A phenylalanine near the start of a helix stood at the centre of this site, and the starting nanobody surrounded it with framework and CDR side chains. The target was a Streptomyces protein of the NAD-dependent epimerase/dehydratase family, possibly just one domain of it. Every structure and effect on binding described here was inferred by computation, and none was observed experimentally.

Target sequence: MKILVLGGTWFLGRAVAQAALDRGWSVDAFNRGRSGTAPDGTHEIHGDRTVREDLVHLAQQGPWDAVIDTSASELAPRDVLEGARALEPGARKYVYISTVNAYRG

Starting nanobody: QVQLVESGGGLVQAGGSLRLSCAASGSVVSTNDVGWYRQAPGKQRELVAAILKGGLTLYADSVKGRFTISRDNAKNTVYLQMNSLKPGDTAVYYCNLQIPLRGDIDEYWGQGTQVTVSS

Numbering runs sequentially along each chain and follows no antibody scheme. The phenylalanine was target F11, and beside it the binder's CDR3 spread over target T9, W10, R32 and D48. Each candidate carried replacements in the binder and was compared with the reference, the best design up to that point.

The first candidate combined R to K at position 102 with I to P at position 105, both in CDR3. The arginine had formed a salt bridge with target D48 while lying near the like charge of target R32. The isoleucine had rested on target T9, W10 and S35, its backbone hydrogen-bonded to R32. The pair was predicted to boost binding and became the reference. The lysine kept the salt bridge and lay against target R32, while the proline still covered target T9 and W10 but bonded to S35 through its backbone. Binder Q98, P100 and G103 gained contacts with target W10, although binder D104 lost its bond to target T9. Less repulsion or a stiffer loop may have helped.

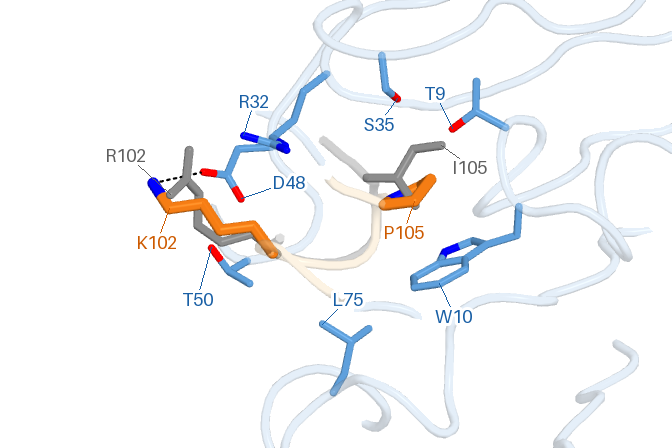
R to K at position 102 and I to P at position 105, with old side chains gray, new ones orange, and target residues including W10, R32 and D48 blue. The close-ups each come from a single predicted structure, whose polar contacts are dashed; the text goes by what most predictions agree on, which may be fewer bonds.

Next came E to D at position 107 in CDR3, where the reference's glutamate had hydrogen-bonded to the backbone of target G36. This candidate was superior by the score and was carried forward. The aspartate bonded to target S35, and framework W109 of the binder settled against target T37. With the charge unchanged, the shorter side chain probably suited the distance to this target loop better.

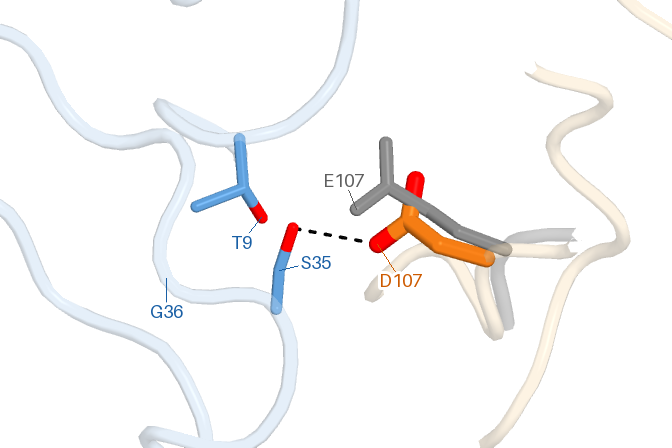
E to D at position 107, beside target T9, S35 and G36.

D to E at position 33 in CDR1 was then paired with D to T at position 104 in CDR3. The first aspartate had touched target F11. The second had lain against target N31 and R32, holding the arginine by a salt bridge and a hydrogen bond to its backbone. The candidate was predicted to bind far worse and was dropped. No reliable complex emerged, so its contacts could not be read, but losing the charge facing target R32 was a plausible cause.

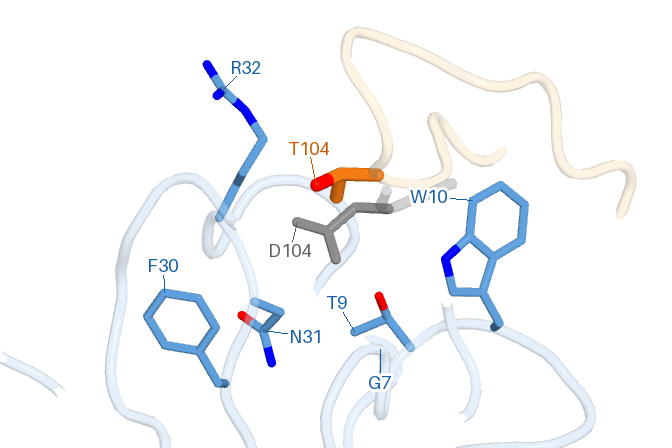
D to T at position 104, near target T9, W10, N31 and R32.

Two glycines changed together, G to D at position 54 in CDR2 and G to Y at position 103 in CDR3. The former had only grazed target T99, and the latter had made a backbone hydrogen bond to target W10. The replacements were predicted to diminish binding, and the reference stood. The aspartate remained at the fringe. The tyrosine kept the backbone bond and added packing and hydrogen bonds around target D48 and R49, while binder L101 lost its packing against target R32. These mostly richer contacts did not explain the result, though the loop may have needed glycine's conformational freedom.

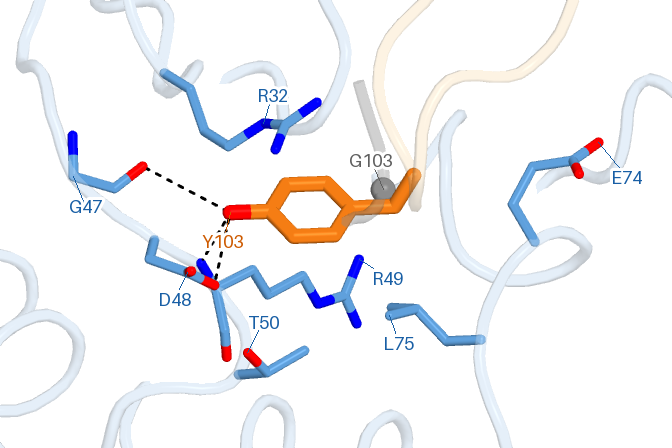
G to Y at position 103, among target R32, D48, R49, T50 and L75.

The same glycines, by target T99 and W10 respectively, then underwent G to Y at position 54 and G to V at position 103. This combination was far inferior by the score and was not kept. The nanobody could not be placed with confidence. A β-branched valine may have fitted the CDR3 turn poorly, but the tyrosine could equally have contributed.

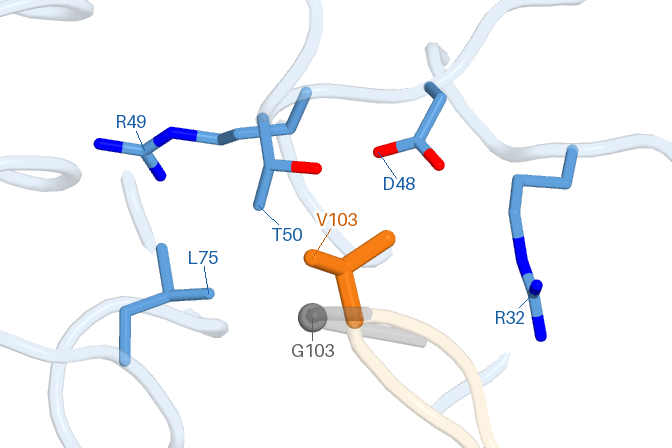
G to V at position 103, with target R32, D48, R49, T50 and L75.

Another candidate carried L to I at position 58, P to V at position 100 and K to H at position 102. The CDR2 leucine had contacted target F11, the CDR3 proline had sat against target W10 and E74, and the lysine had engaged target R32 and D48. The set was predicted to be strongly deleterious and was discarded. It yielded no dependable binding mode, and this candidate alone could not show which replacement was responsible.

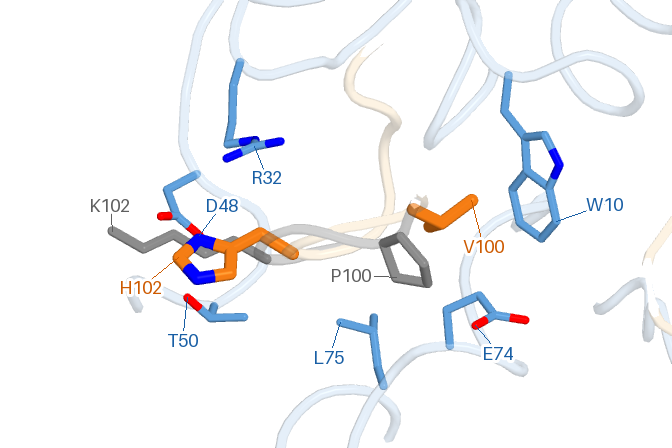
K to H at position 102 and P to V at position 100, near target W10, R32, D48 and E74.

D to P at position 33 was tested alone, exchanging the CDR1 aspartate that had leaned on target F11. Predicted binding was worse, so the aspartate stayed. The proline touched both W10 and F11 of the target, but the added contact presumably did not repay the loss of a polar side chain or the constraint on the backbone.

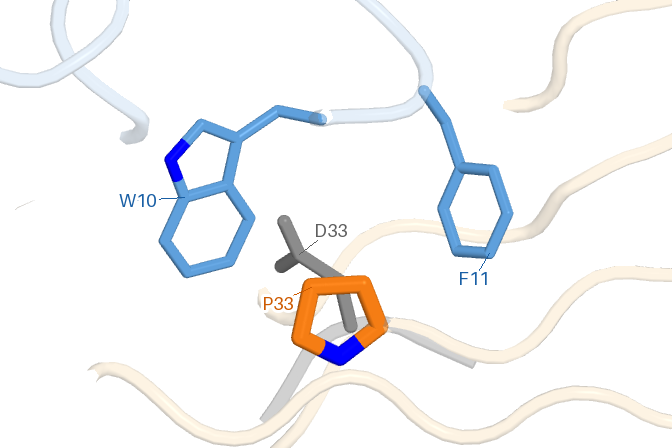
D to P at position 33, next to target W10 and F11.

P to V at position 100 was also made singly, removing the ring that had lain against target W10 and E74. It was predicted to diminish binding sharply and was rejected. Again no trustworthy complex formed. Since valine is similarly small and nonpolar, the proline's shape and backbone restraint probably mattered more than its hydrophobicity. This replacement could by itself have accounted for the fate of the earlier triple.

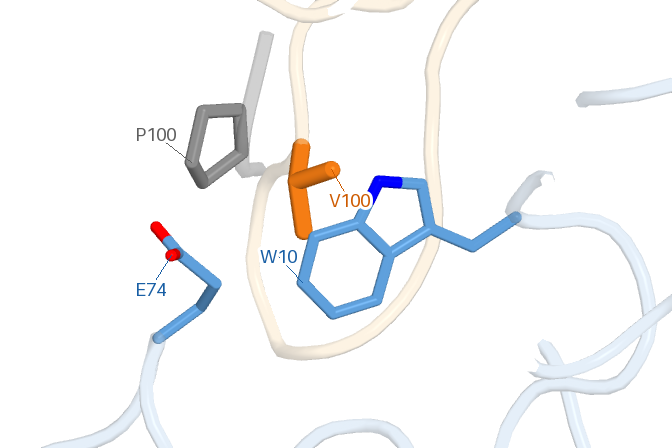
P to V at position 100, with target W10 and E74.

The following candidate brought together D to E at position 33, L to G at position 101 and K to H at position 102. The aspartate had touched target F11, the leucine had met target R32 through packing and a backbone hydrogen bond, and the lysine had lain along R32 while pairing with target D48. It was far superior by the score and became the reference. The glutamate stayed on target F11, the glycine all but released target R32, and the histidine packed against R32 and D48, hydrogen-bonding to the latter. Target R32 also gained backbone hydrogen bonds from binder D104 and P105 and a salt bridge from binder D106. A flexible glycine and a largely neutral histidine may have let this acidic loop close around the arginine, though no single replacement could be credited. Both E33 and H102 had appeared in rejected binders, a reminder that a poor combination does not condemn each of its members.

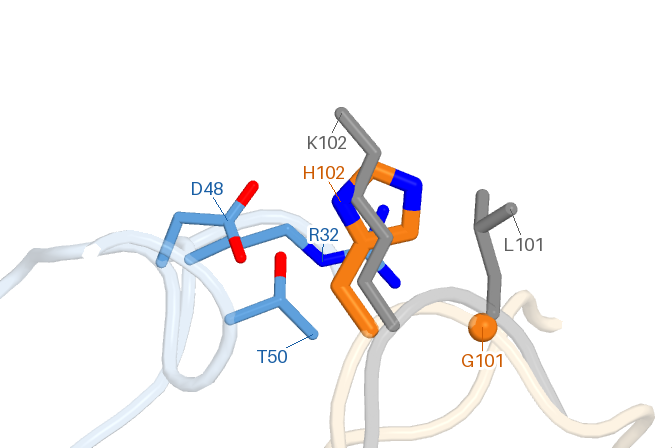
K to H at position 102 and L to G at position 101, beside target R32, D48 and T50.

On that background came G to T at position 35 in CDR1, L to F at position 58 and G to F at position 101. The glycines had only brushed target F11 and R32 respectively, while the leucine had packed against F11. The trio was predicted to be deleterious and was set aside. The threonine found no steady partner, binder F58 stayed on target F11, and binder F101 engaged target R32. Despite some gains nearby, framework Y37, Q44 and L47 lost interactions with target T37, D40 and R14, suggesting that the added bulk had shifted the nanobody.

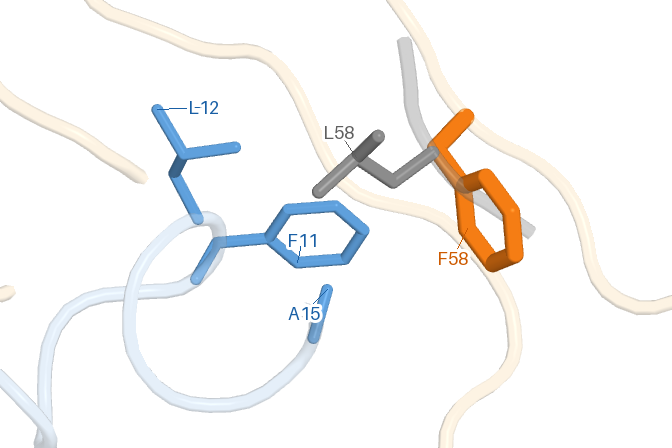
L to F at position 58, near target F11, L12 and A15.

E to W at position 33 was next combined with L to R at position 52 in CDR2. Both old residues had bordered target F11, and the leucine had also reached target L12 and T99. The candidate was predicted to bind much worse, leaving the reference unchanged. The tryptophan contacted target W10 and F11. The arginine left target F11 and L12 and formed a salt bridge with target E74, which binder K53 lost. It seemed to have sacrificed hydrophobic packing merely to exchange one ion pair for another, although the tryptophan's size may also have hurt.

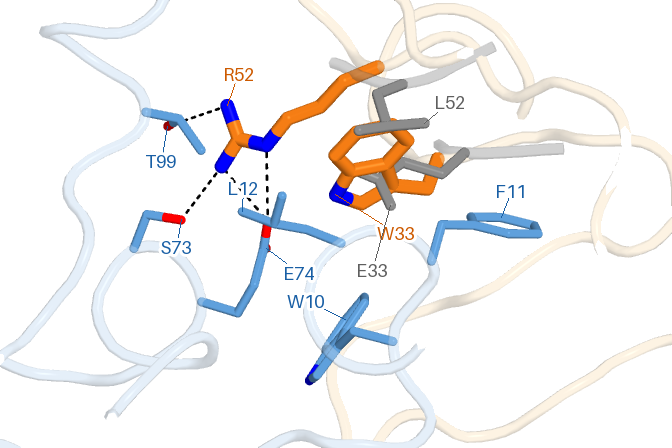
L to R at position 52 and E to W at position 33, among target W10, F11, L12, E74 and T99.

Within CDR3, P to F at position 100 was joined by H to R at position 102. The proline had rested on target W10 and E74, and the histidine on target R32 and D48. By the score this pair was far inferior, and neither replacement was retained. The phenylalanine scarcely reached target W10, and the arginine formed a salt bridge with target D48 at the price of placing positive charge near target R32. Lost packing and renewed repulsion were both credible causes.

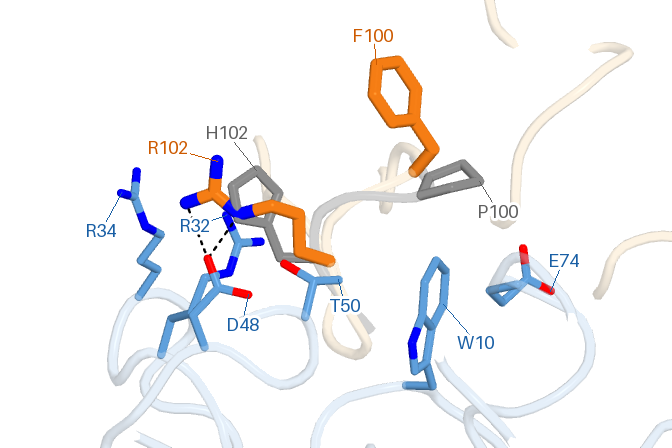
H to R at position 102 and P to F at position 100, with target W10, R32, D48 and E74.

A further candidate had E to D at position 33, L to F at position 56 in CDR2 and P to F at position 105. The glutamate had touched target F11 and the leucine target T99, while the proline had covered target T9 and W10 and bonded to R32 through its backbone. Binding was predicted to diminish greatly, and the reference was kept. The aspartate still met target F11, but binder F56 made no stable contact. Binder F105 lay on target T9, W10 and S35 without the bond to R32, binder H102 let go of target D48, and binder Q98 came off target W10. The larger ring may have displaced CDR3, though its effect was not isolated.

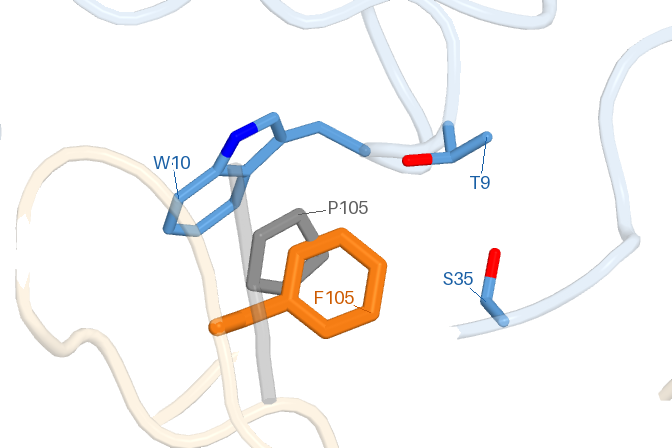
P to F at position 105, beside target T9, W10 and S35.

G to T at position 35, G to D at position 54 and L to F at position 58 were then tried together. The glycines had been marginal neighbours of target F11 and V100 respectively, and the leucine had sat against F11. The combination was predicted to be highly deleterious and was not adopted. The threonine skimmed target R14, the aspartate reached target N101, and the phenylalanine remained on target F11. Binder E33 moved its packing from target F11 to W10, and the framework again lost its contact with target T37 and its hydrogen bond to D40. Both candidates bearing T35 and F58 showed those framework losses, hinting that one or both crowded the pocket.

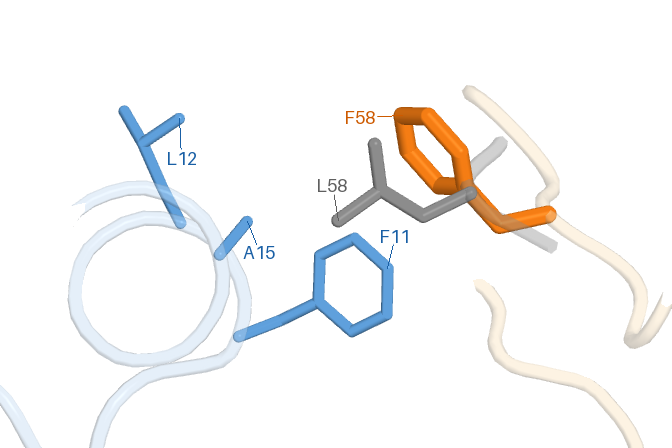
L to F at position 58, with target F11, L12 and A15.

L to I at position 58 was paired with P to Y at position 105, altering a leucine that had flanked target F11 and a proline that had met target T9, W10 and R32. This nanobody was predicted to bind far worse and was dropped. It had no convincing position on the target. The result was consistent with aromatic rings fitting poorly at position 105, but the isoleucine's share was unknown.

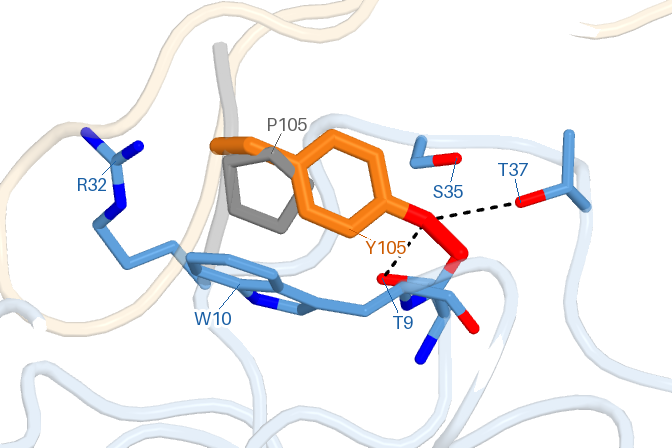
P to Y at position 105, near target T9, W10, R32 and S35.

H to Q at position 102 came with P to I at position 105. The histidine had packed against target R32 and hydrogen-bonded to D48, and the proline had lain over target T9 and W10. The candidate was greatly inferior by the score, and the reference held. No reliable arrangement was available to inspect. Isoleucine had been accommodated in the starting design, so the trouble may have lain in the glutamine, or in removing proline from a loop already loosened by binder G101.

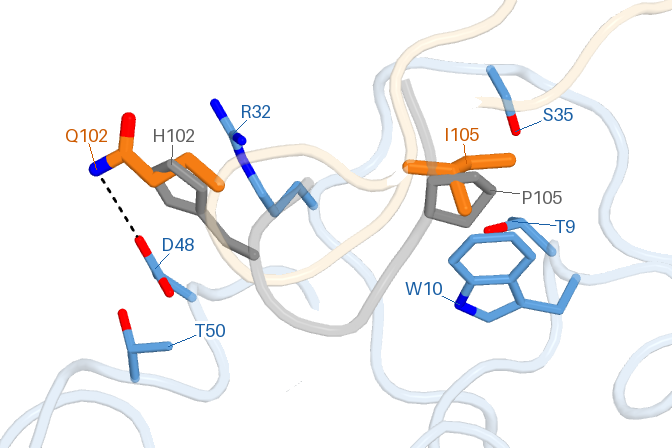
H to Q at position 102 and P to I at position 105, among target T9, W10, R32 and D48.

The best design overall was therefore the ninth candidate, which differed from the start by E33, G101, H102, P105 and D107. It was predicted to bind far better than the starting nanobody, with moderate confidence in the modelled interface.

Final nanobody: QVQLVESGGGLVQAGGSLRLSCAASGSVVSTNEVGWYRQAPGKQRELVAAILKGGLTLYADSVKGRFTISRDNAKNTVYLQMNSLKPGDTAVYYCNLQIPGHGDPDDYWGQGTQVTVSS

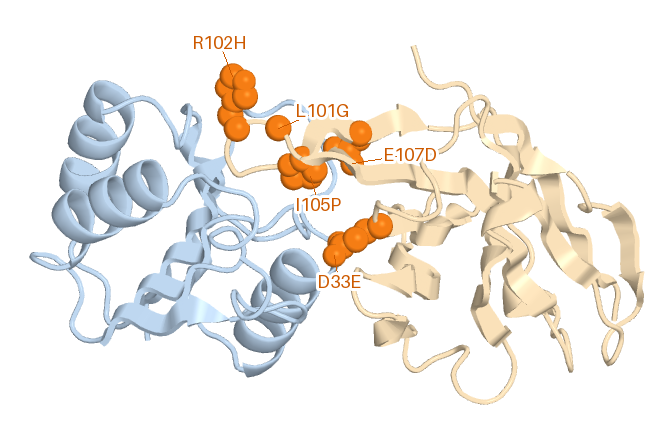
The whole final complex, with the target pale blue, the binder pale orange, and side chains that differ from the start as orange spheres.

Taken together, the predictions favored a binder that enclosed target F11 and wrapped CDR3 around target W10 and R32. The F11 pocket used aliphatic binder L47, A50, L52 and L58 alongside polar E33, N96 and Q98. In CDR3 they favored prolines at positions 100 and 105 against target W10, glycines at 101 and 103, histidine at 102 facing target D48, and aspartates at 104 and 106 around target R32. At the edges, a short acid at position 107 suited target S35, binder K53 paired with target E74, and the framework held target R14, T37 and D40. Single replacements supported keeping proline at 100, preferring aspartate to glutamate at 107 and avoiding proline at 33. Less directly, the combinations argued against positive charge beside target R32, bulk or a basic residue around target F11, and aromatic rings in place of the CDR3 prolines and glycines, even where those rings added contacts.